# Reading a minibinder's interface with rubredoxin

The target is a rubredoxin from Rhodospirillales, possibly a single domain of it: MFEPLTAQDLAIVNQLADVFTRIGDERMKDIGLYNHALKVEVVGFRPWQTEDGQNWIAGILVTPWFMNFMLLPKHPEQLAGTVAAQKRRVQMPCGEVVFTIGEVEEIGMYMAASLYSPMGRFDVHEMAIATAWAAVDKYFKVPEVEEPGGPVKP

The starting design is an 86-residue minibinder: MTSKEVRRAFDKALRRIERAARKLDIDPKVKKEVLRTVDGIGAQLSGGYAFARGVKLWLAKYMRKNGVSSRDIRKVMKEYRKLLSQ

Co-folded model of the target and the binder:
Amino acid sequence: MFEPLTAQDLAIVNQLADVFTRIGDERMKDIGLYNHALKVEVVGFRPWQTEDGQNWIAGILVTPWFMNFMLLPKHPEQLAGTVAAQKRRVQMPCGEVVFTIGEVEEIGMYMAASLYSPMGRFDVHEMAIATAWAAVDKYFKVPEVEEPGGPVKP
Amino acid sequence: MTSKEVRRAFDKALRRIERAARKLDIDPKVKKEVLRTVDGIGAQLSGGYAFARGVKLWLAKYMRKNGVSSRDIRKVMKEYRKLLSQ
């Protein structure tokens, strides 16, 4: 399938979920666009390398008010010198995706691409999660068994 | 430009949207909801930029469904588009 996260990377992903849960609880729950059927959940996070050779912690963040692709830097210096709100074009198996640089205290800078904002189309949490997994399959293209060039036929 | 300077510019843009909404002579509940939405964008700091881009149409539709005139919606959305075109 895909390689598991290291313990350090898993801690970063869990912190991401905790921070957005707190933002939701403290600032977003009373807004009409907040979907009370949903909760914050991380989906399909894995180590992932962009074509430029940089290593990321990549996956989908589901919240009651958005669903985003997330590229979290493994090392803060990967985004050193960048400015939040800048756009970055990233070549992915699905094609070119435009990410926006974001910054949240506690987790620092990251890149995010919106899949849904807001989340009103999802009646139950399980729908949002299934959609997130479909996005993982479509946009990240989970590594397949097939190899470049294929096996040499005897 | 530093991350703090970007945050200040983002917050200034949000405050312009808030001022435009506060000036409207509209249902106080609708005004409060618009202001809460803008506050929620700001709560996500510069990560809120992607969210702001995604909810532009939702916010306009919300105001229209709740009786805000097209003229007043345009006043708010003019400032909103400035946020998005930073």

The site has a hydrophobic side, with target residues Phe20, Ile23, Met28, Trp65 and Val104. Target Arg27 offers a positive charge, and the loop from Asp30 to Leu33 offers both backbone groups and nonpolar side chains. The binder meets this surface with three helices and the loop between helices 2 and 3.

All structures and binding outcomes here are computational estimates, and none has been measured. Each mutant is built on, and compared with, the current lead, meaning the best design so far.

## Helices 1 and 2 and the connecting loop

Val6Phe and Glu33Lys come together, and predicted binding worsens sharply. In the starting design, binder Val6 rests against target Val83 and Ala84, while Glu33 touches target Ile31 and hydrogen-bonds to the backbone of Gly32. The mutant cannot be placed reliably on the target, so its contacts are unknown. The added bulk, the reversed charge or both could be responsible.

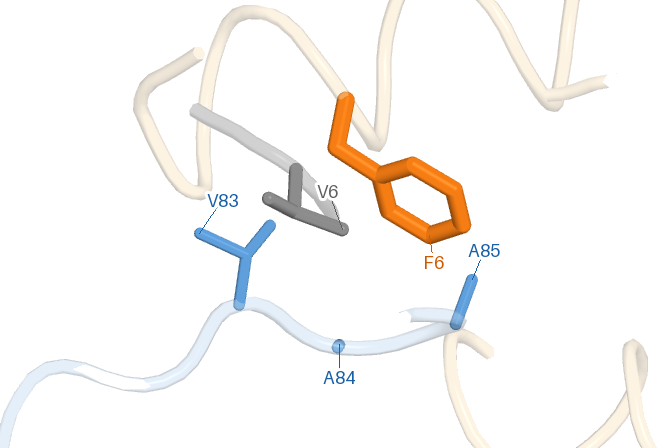
Val6Phe beside target Val83, Ala84 and Ala85, with the old side chain in gray, the new one in orange and target residues in blue. The close-ups each come from a single predicted structure, whose polar contacts are dashed; only those that persist from model to model count as bonds in the text.

With Glu33Pro and Arg36Tyr, the binder is expected to hold the target less tightly. Tyr36 lies against target Ile31 and Gly32, where arginine only grazes Asp30 and Ile31, and binder Gly47 gains a backbone hydrogen bond with target Glu103. Pro33, however, keeps none of the glutamate's contacts. That loss may outweigh the gains, though this mutant cannot separate the two changes.

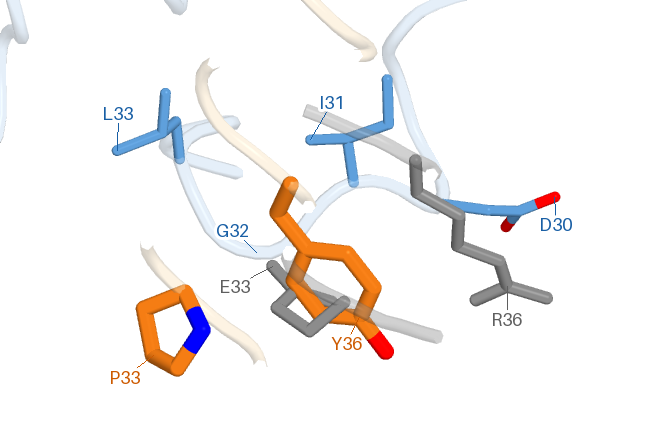
Arg36Tyr and Glu33Pro along the target loop from Asp30 to Leu33.

Against the current lead, Arg36Gln with Gly47Pro wins on predicted binding by a wide margin, and both changes carry forward. Neither new residue makes much contact. Gln36 skims target Asp30 and Ile31 as arginine does, and position 47 trades a faint touch on target Gly102, Glu103 and Tyr110 for one on Ala84.

Elsewhere, binder Ser3 gains a hydrogen bond to the backbone of target Ala84, Leu45 meets target Ile23, and Ser46 meets target Gly102. Binder Gln44 and Val55 lose their packing against target Trp65 and Ser117, respectively. Replacing flexible glycine with proline may set the loop in a useful shape, but neither change is tested alone.

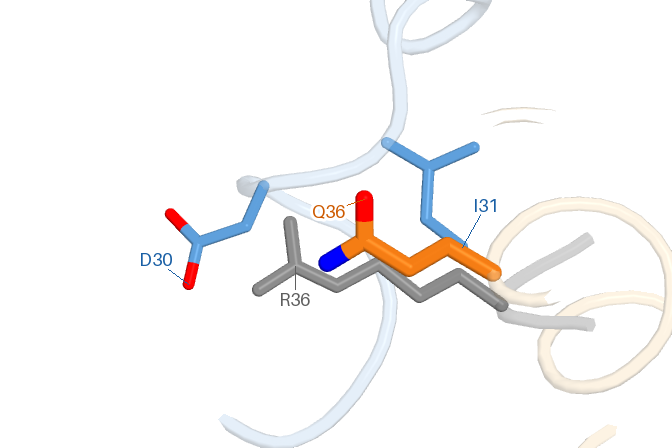
Arg36Gln next to target Asp30 and Ile31.

The Glu33Asp mutant, set against the new lead, is modelled as a much weaker binder. Aspartate keeps the charge but is one carbon shorter, and the hydrogen bond to the backbone of target Gly32 disappears. Binder Ser46 also loses its bond to the backbone of target Glu103. Negative charge alone is apparently not enough at position 33.

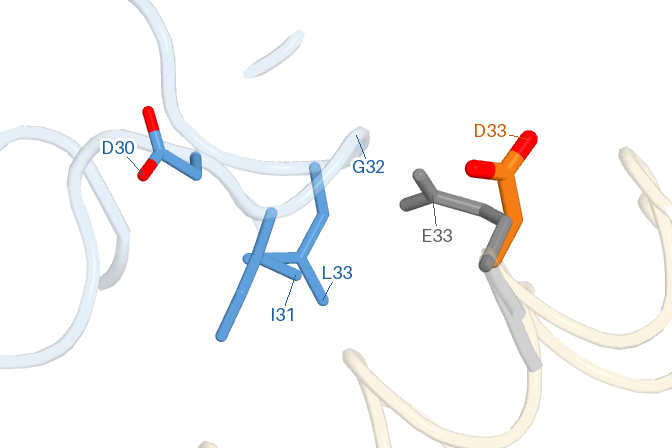
Glu33Asp with target Asp30, Ile31, Gly32 and Leu33.

## Helix 3 and the approach to the loop

The computed result for Tyr49Leu with Arg53Ile is far weaker binding. In the lead, binder Tyr49 leans on target Ala85, and Arg53 sits near the similarly charged target Lys87. Removing that repulsion sounds helpful, yet the mutant has no dependable bound arrangement, so its contacts cannot explain the drop.

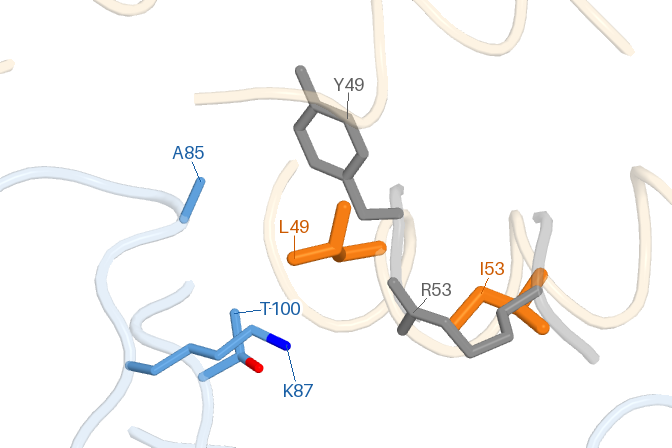
Tyr49Leu and Arg53Ile near target Ala85, Lys87 and Thr100.

Ala43Gly is predicted to reduce affinity greatly. At the end of helix 2, the alanine methyl group presses against target Arg27, whereas glycine only brushes Arg27 and Ile23. Binder Asp39 gains a backbone hydrogen bond to Arg27, but Gln44 loses its bond to target Trp65 and Ser46 leaves target Gly102. Glycine probably costs both packing and helical stability.

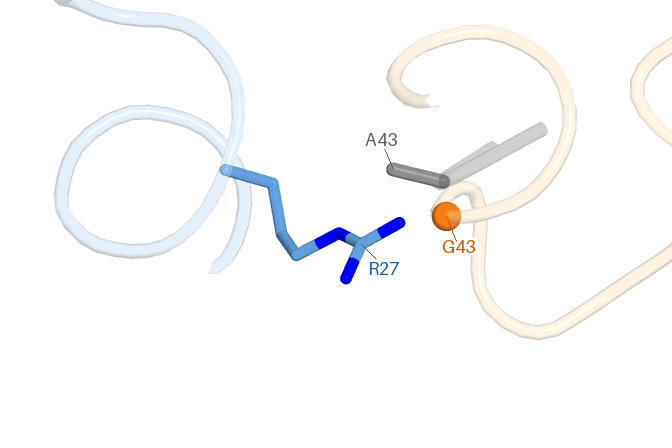
Ala43Gly beside target Arg27.

When Glu33Asn is paired with Pro47Phe, predicted binding worsens a great deal. Phe47 reaches target Phe66, Asn68 and Tyr110, much more contact than proline's light touch on Ala84. Meanwhile Asn33 loses the bond to target Gly32, and binder Leu45 comes away from target Ile23 and Val104. Either change could be at fault, and the new aromatic packing does not rescue the pair.

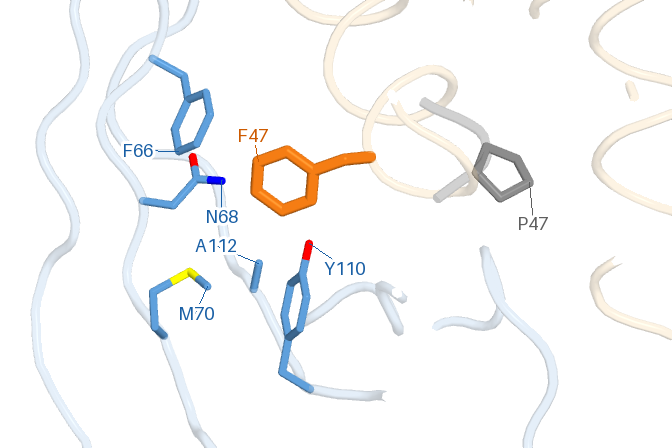
Pro47Phe among target Phe66, Asn68 and Tyr110, with the old binder laid onto the new pose.

With Leu45Trp, the binder is expected to grip the target less well. Leucine nestles against target Ile23 and Val104, while tryptophan lies against Ala84 instead. Binder Gln44 gains packing with target Trp65, and Val55 with target Ser117 and Pro118, without making up the difference. The large ring may not fit the patch that leucine occupies.

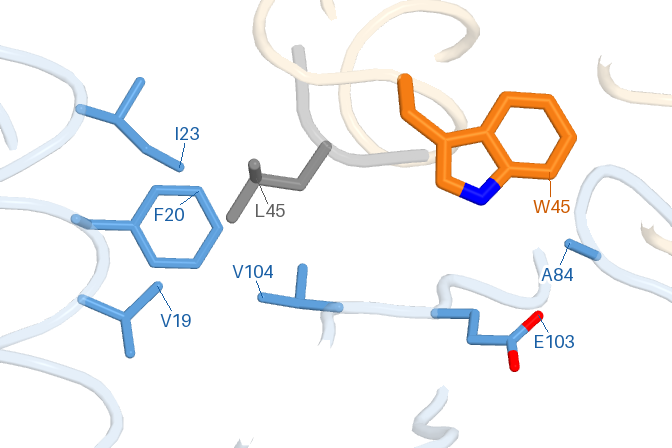
Leu45Trp with target Phe20, Ile23, Ala84 and Val104.

Against the current lead, Arg53Val loses heavily on predicted binding. Valine removes the positive charge near target Lys87 but makes no lasting contact of its own. Binder Leu45 also loses target Ile23, and Ser46 loses its bond to target Glu103. Arginine's own contacts do not explain its value. One possibility is that valine, like the isoleucine tried earlier, suits helix 3 poorly because it branches close to the backbone.

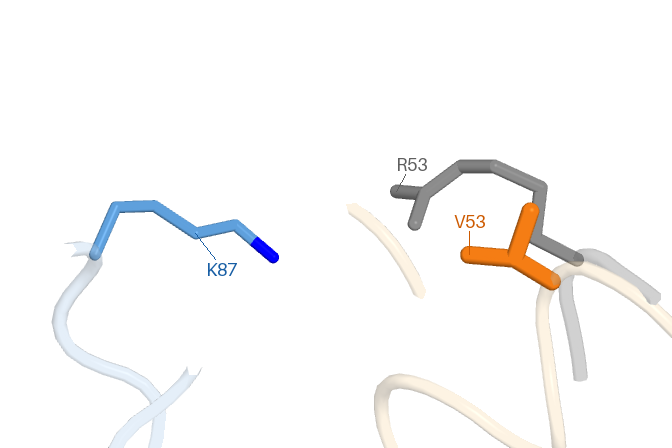
Arg53Val near target Lys87.

## Position 33 and the target backbone

The Glu33Pro mutant, now without a second change, is modelled as a far weaker binder than the lead. The hydrogen bond to target Gly32 is gone, although binder Ser46 gains packing and a backbone-to-backbone bond with target Glu103. Proline has no side-chain group to accept a hydrogen bond, and it may also distort helix 2.

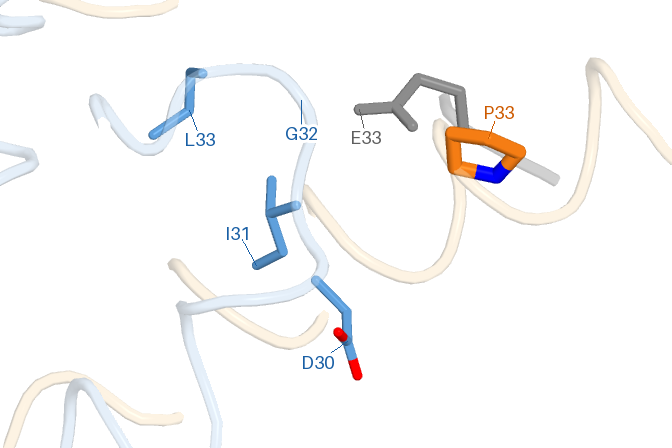
Glu33Pro facing target Asp30 through Leu33.

For Glu33Trp, the calculation gives much weaker binding. Tryptophan does reach target Gly32, but it rests against that residue without hydrogen-bonding to it. Together with the aspartate and proline results, this suggests that the position needs a hydrogen-bond acceptor held at glutamate's length.

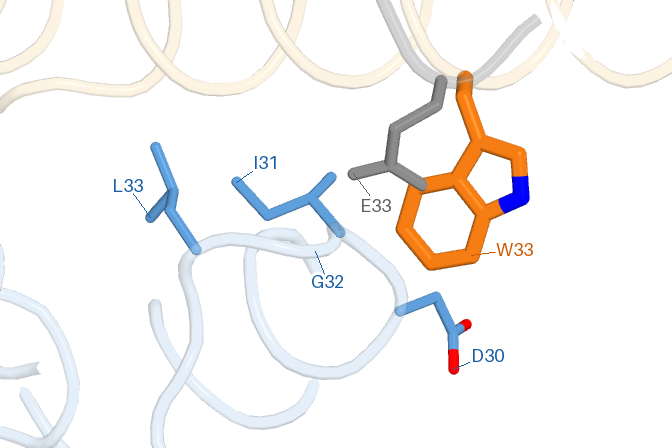
Glu33Trp beside target Asp30, Ile31, Gly32 and Leu33.

## Around target Trp65

Gln44Arg, in the binder loop, is predicted to lower affinity substantially. It trades the hydrogen bond to target Trp65 for a salt bridge with target Glu105. Binder Asp39 gains a backbone bond to target Arg27, but Ser46 loses its hold on target Gly102 and Glu103. The new charge pair seems a poor exchange for the loop's existing contacts.

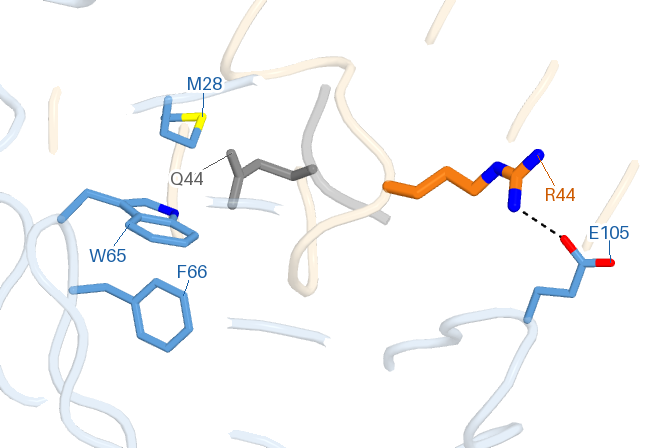
Gln44Arg with target Met28, Trp65, Phe66 and Glu105.

Next is Phe51Glu in helix 3, and predicted binding falls steeply. Phenylalanine sits among target Met28, Leu33 and Trp65, while glutamate finds no stable partner. Binder Leu45 loses target Ile23, Ser46 loses its bond to target Glu103, and Arg53 moves away from target Lys87. Burying a charge among nonpolar side chains is costly, which probably drives this wider rearrangement.

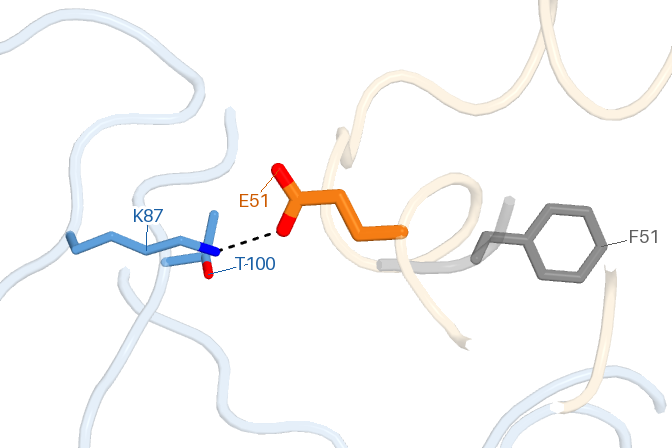
Phe51Glu with target Lys87 and Thr100, with the old binder laid onto the new pose.

## From helix 2 into the loop

With Gln36Lys, the binder is expected to bind more tightly, and this mutant becomes the current lead. Glutamine hardly reaches target Asp30 and Ile31. Lysine lies along both and donates a hydrogen bond to the Asp30 backbone. Its flexible carbon chain and terminal amine appear to fit this spot in a way that charge alone does not explain, since the original arginine makes little contact.

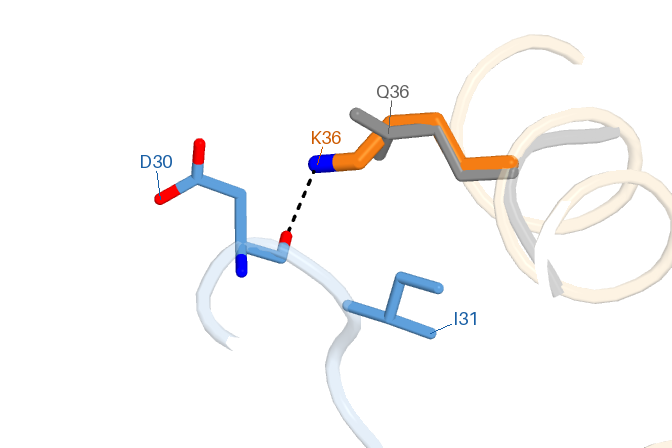
Gln36Lys next to target Asp30 and Ile31.

Against this lead, Gln44Leu is predicted to lose on binding by a wide margin. Leucine is similar in size to glutamine, but its side chain cannot hydrogen-bond and only grazes target Trp65. Binder Val6 and Thr37 gain packing with target Val83 and Ile31, respectively, while Ser3 loses its bond to target Ala84. Both replacements at position 44 give up the Trp65 hydrogen bond, which suggests that it matters.

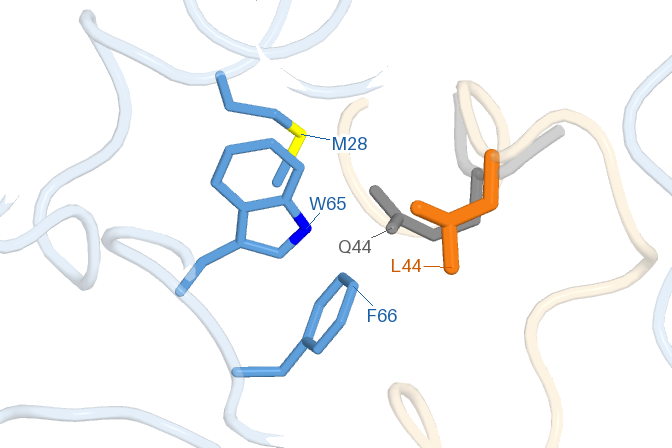
Gln44Leu near target Met28, Trp65 and Phe66.

The Gly40Lys mutant is modelled as a much weaker binder than the lead. Glycine makes only glancing contact with target Met28 and Ile31. Lysine lies against both and Arg27, hydrogen-bonds to the Arg27 backbone and forms a salt bridge with target Asp30. However, the salt bridge from binder Asp39 to target Arg27 breaks. Glycine may be useful here because it leaves room for that pairing.

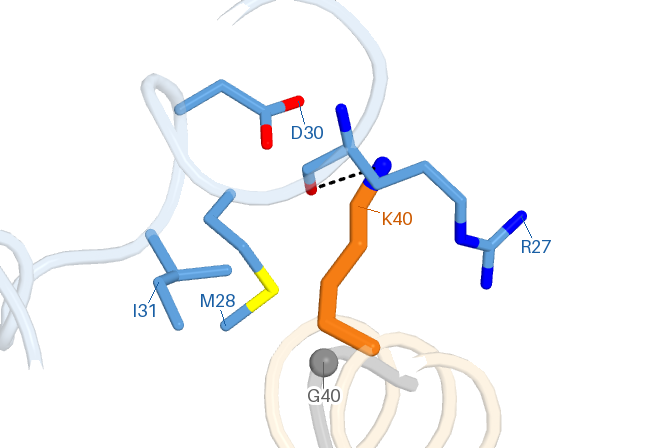
Gly40Lys among target Arg27, Met28, Asp30 and Ile31.

Leu45Pro, compared with the current lead, is predicted to enhance affinity, and the change is kept. Proline retains leucine's packing against target Ile23 and Val104 and adds Phe20. Its compact ring seems to suit the patch that tryptophan abandons, and it may also steady the loop.

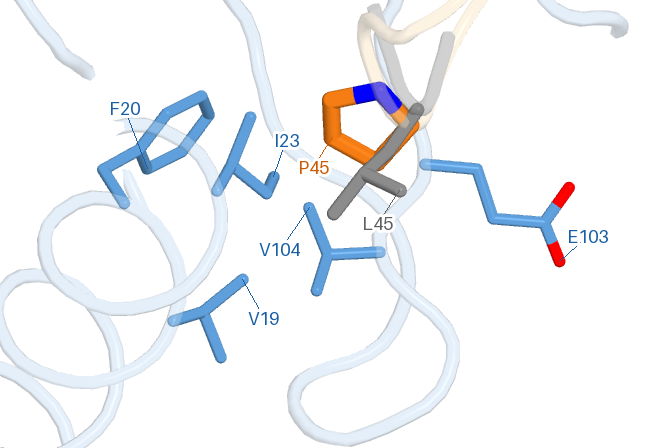
Leu45Pro with target Phe20, Ile23 and Val104.

## The whole interface

The best design overall carries Arg36Lys, Leu45Pro and Gly47Pro relative to the start, and is predicted to bind far better: MTSKEVRRAFDKALRRIERAARKLDIDPKVKKEVLKTVDGIGAQPSPGYAFARGVKLWLAKYMRKNGVSSRDIRKVMKEYRKLLSQ

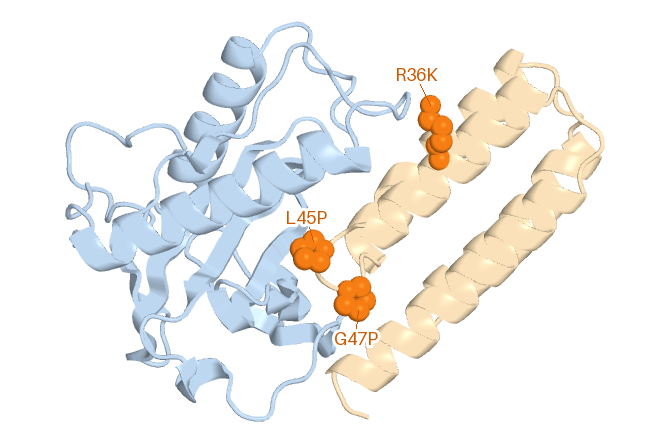
The whole final complex, with the target in pale blue, the binder in pale orange and side chains that differ from the start as orange spheres.

Along binder helix 2, the predictions favor polar side chains that reach the target's backbone: Glu33 for Gly32 and Lys36 for Asp30. Near target Arg27, they favor glycine at 40 and alanine at 43, with the Asp39 salt bridge intact.

In the binder loop, they favor Gln44 for its hydrogen bond to target Trp65 and a compact, nonpolar proline at 45 for target Phe20, Ile23 and Val104. Ser46 holds target Gly102 and Glu103, and Pro47 belongs to the favored loop, though its own contribution is not isolated. In helix 3, they favor hydrophobic Phe51 against target Met28, Leu33 and Trp65, and keeping Arg53 despite the nearby target Lys87.

The predictions argue against a negative charge at 51, a bulky ring at 45, valine at 53 and any of the tested replacements at 33 or 44. They also warn against adding a salt bridge or aromatic contact at the expense of interactions already in place.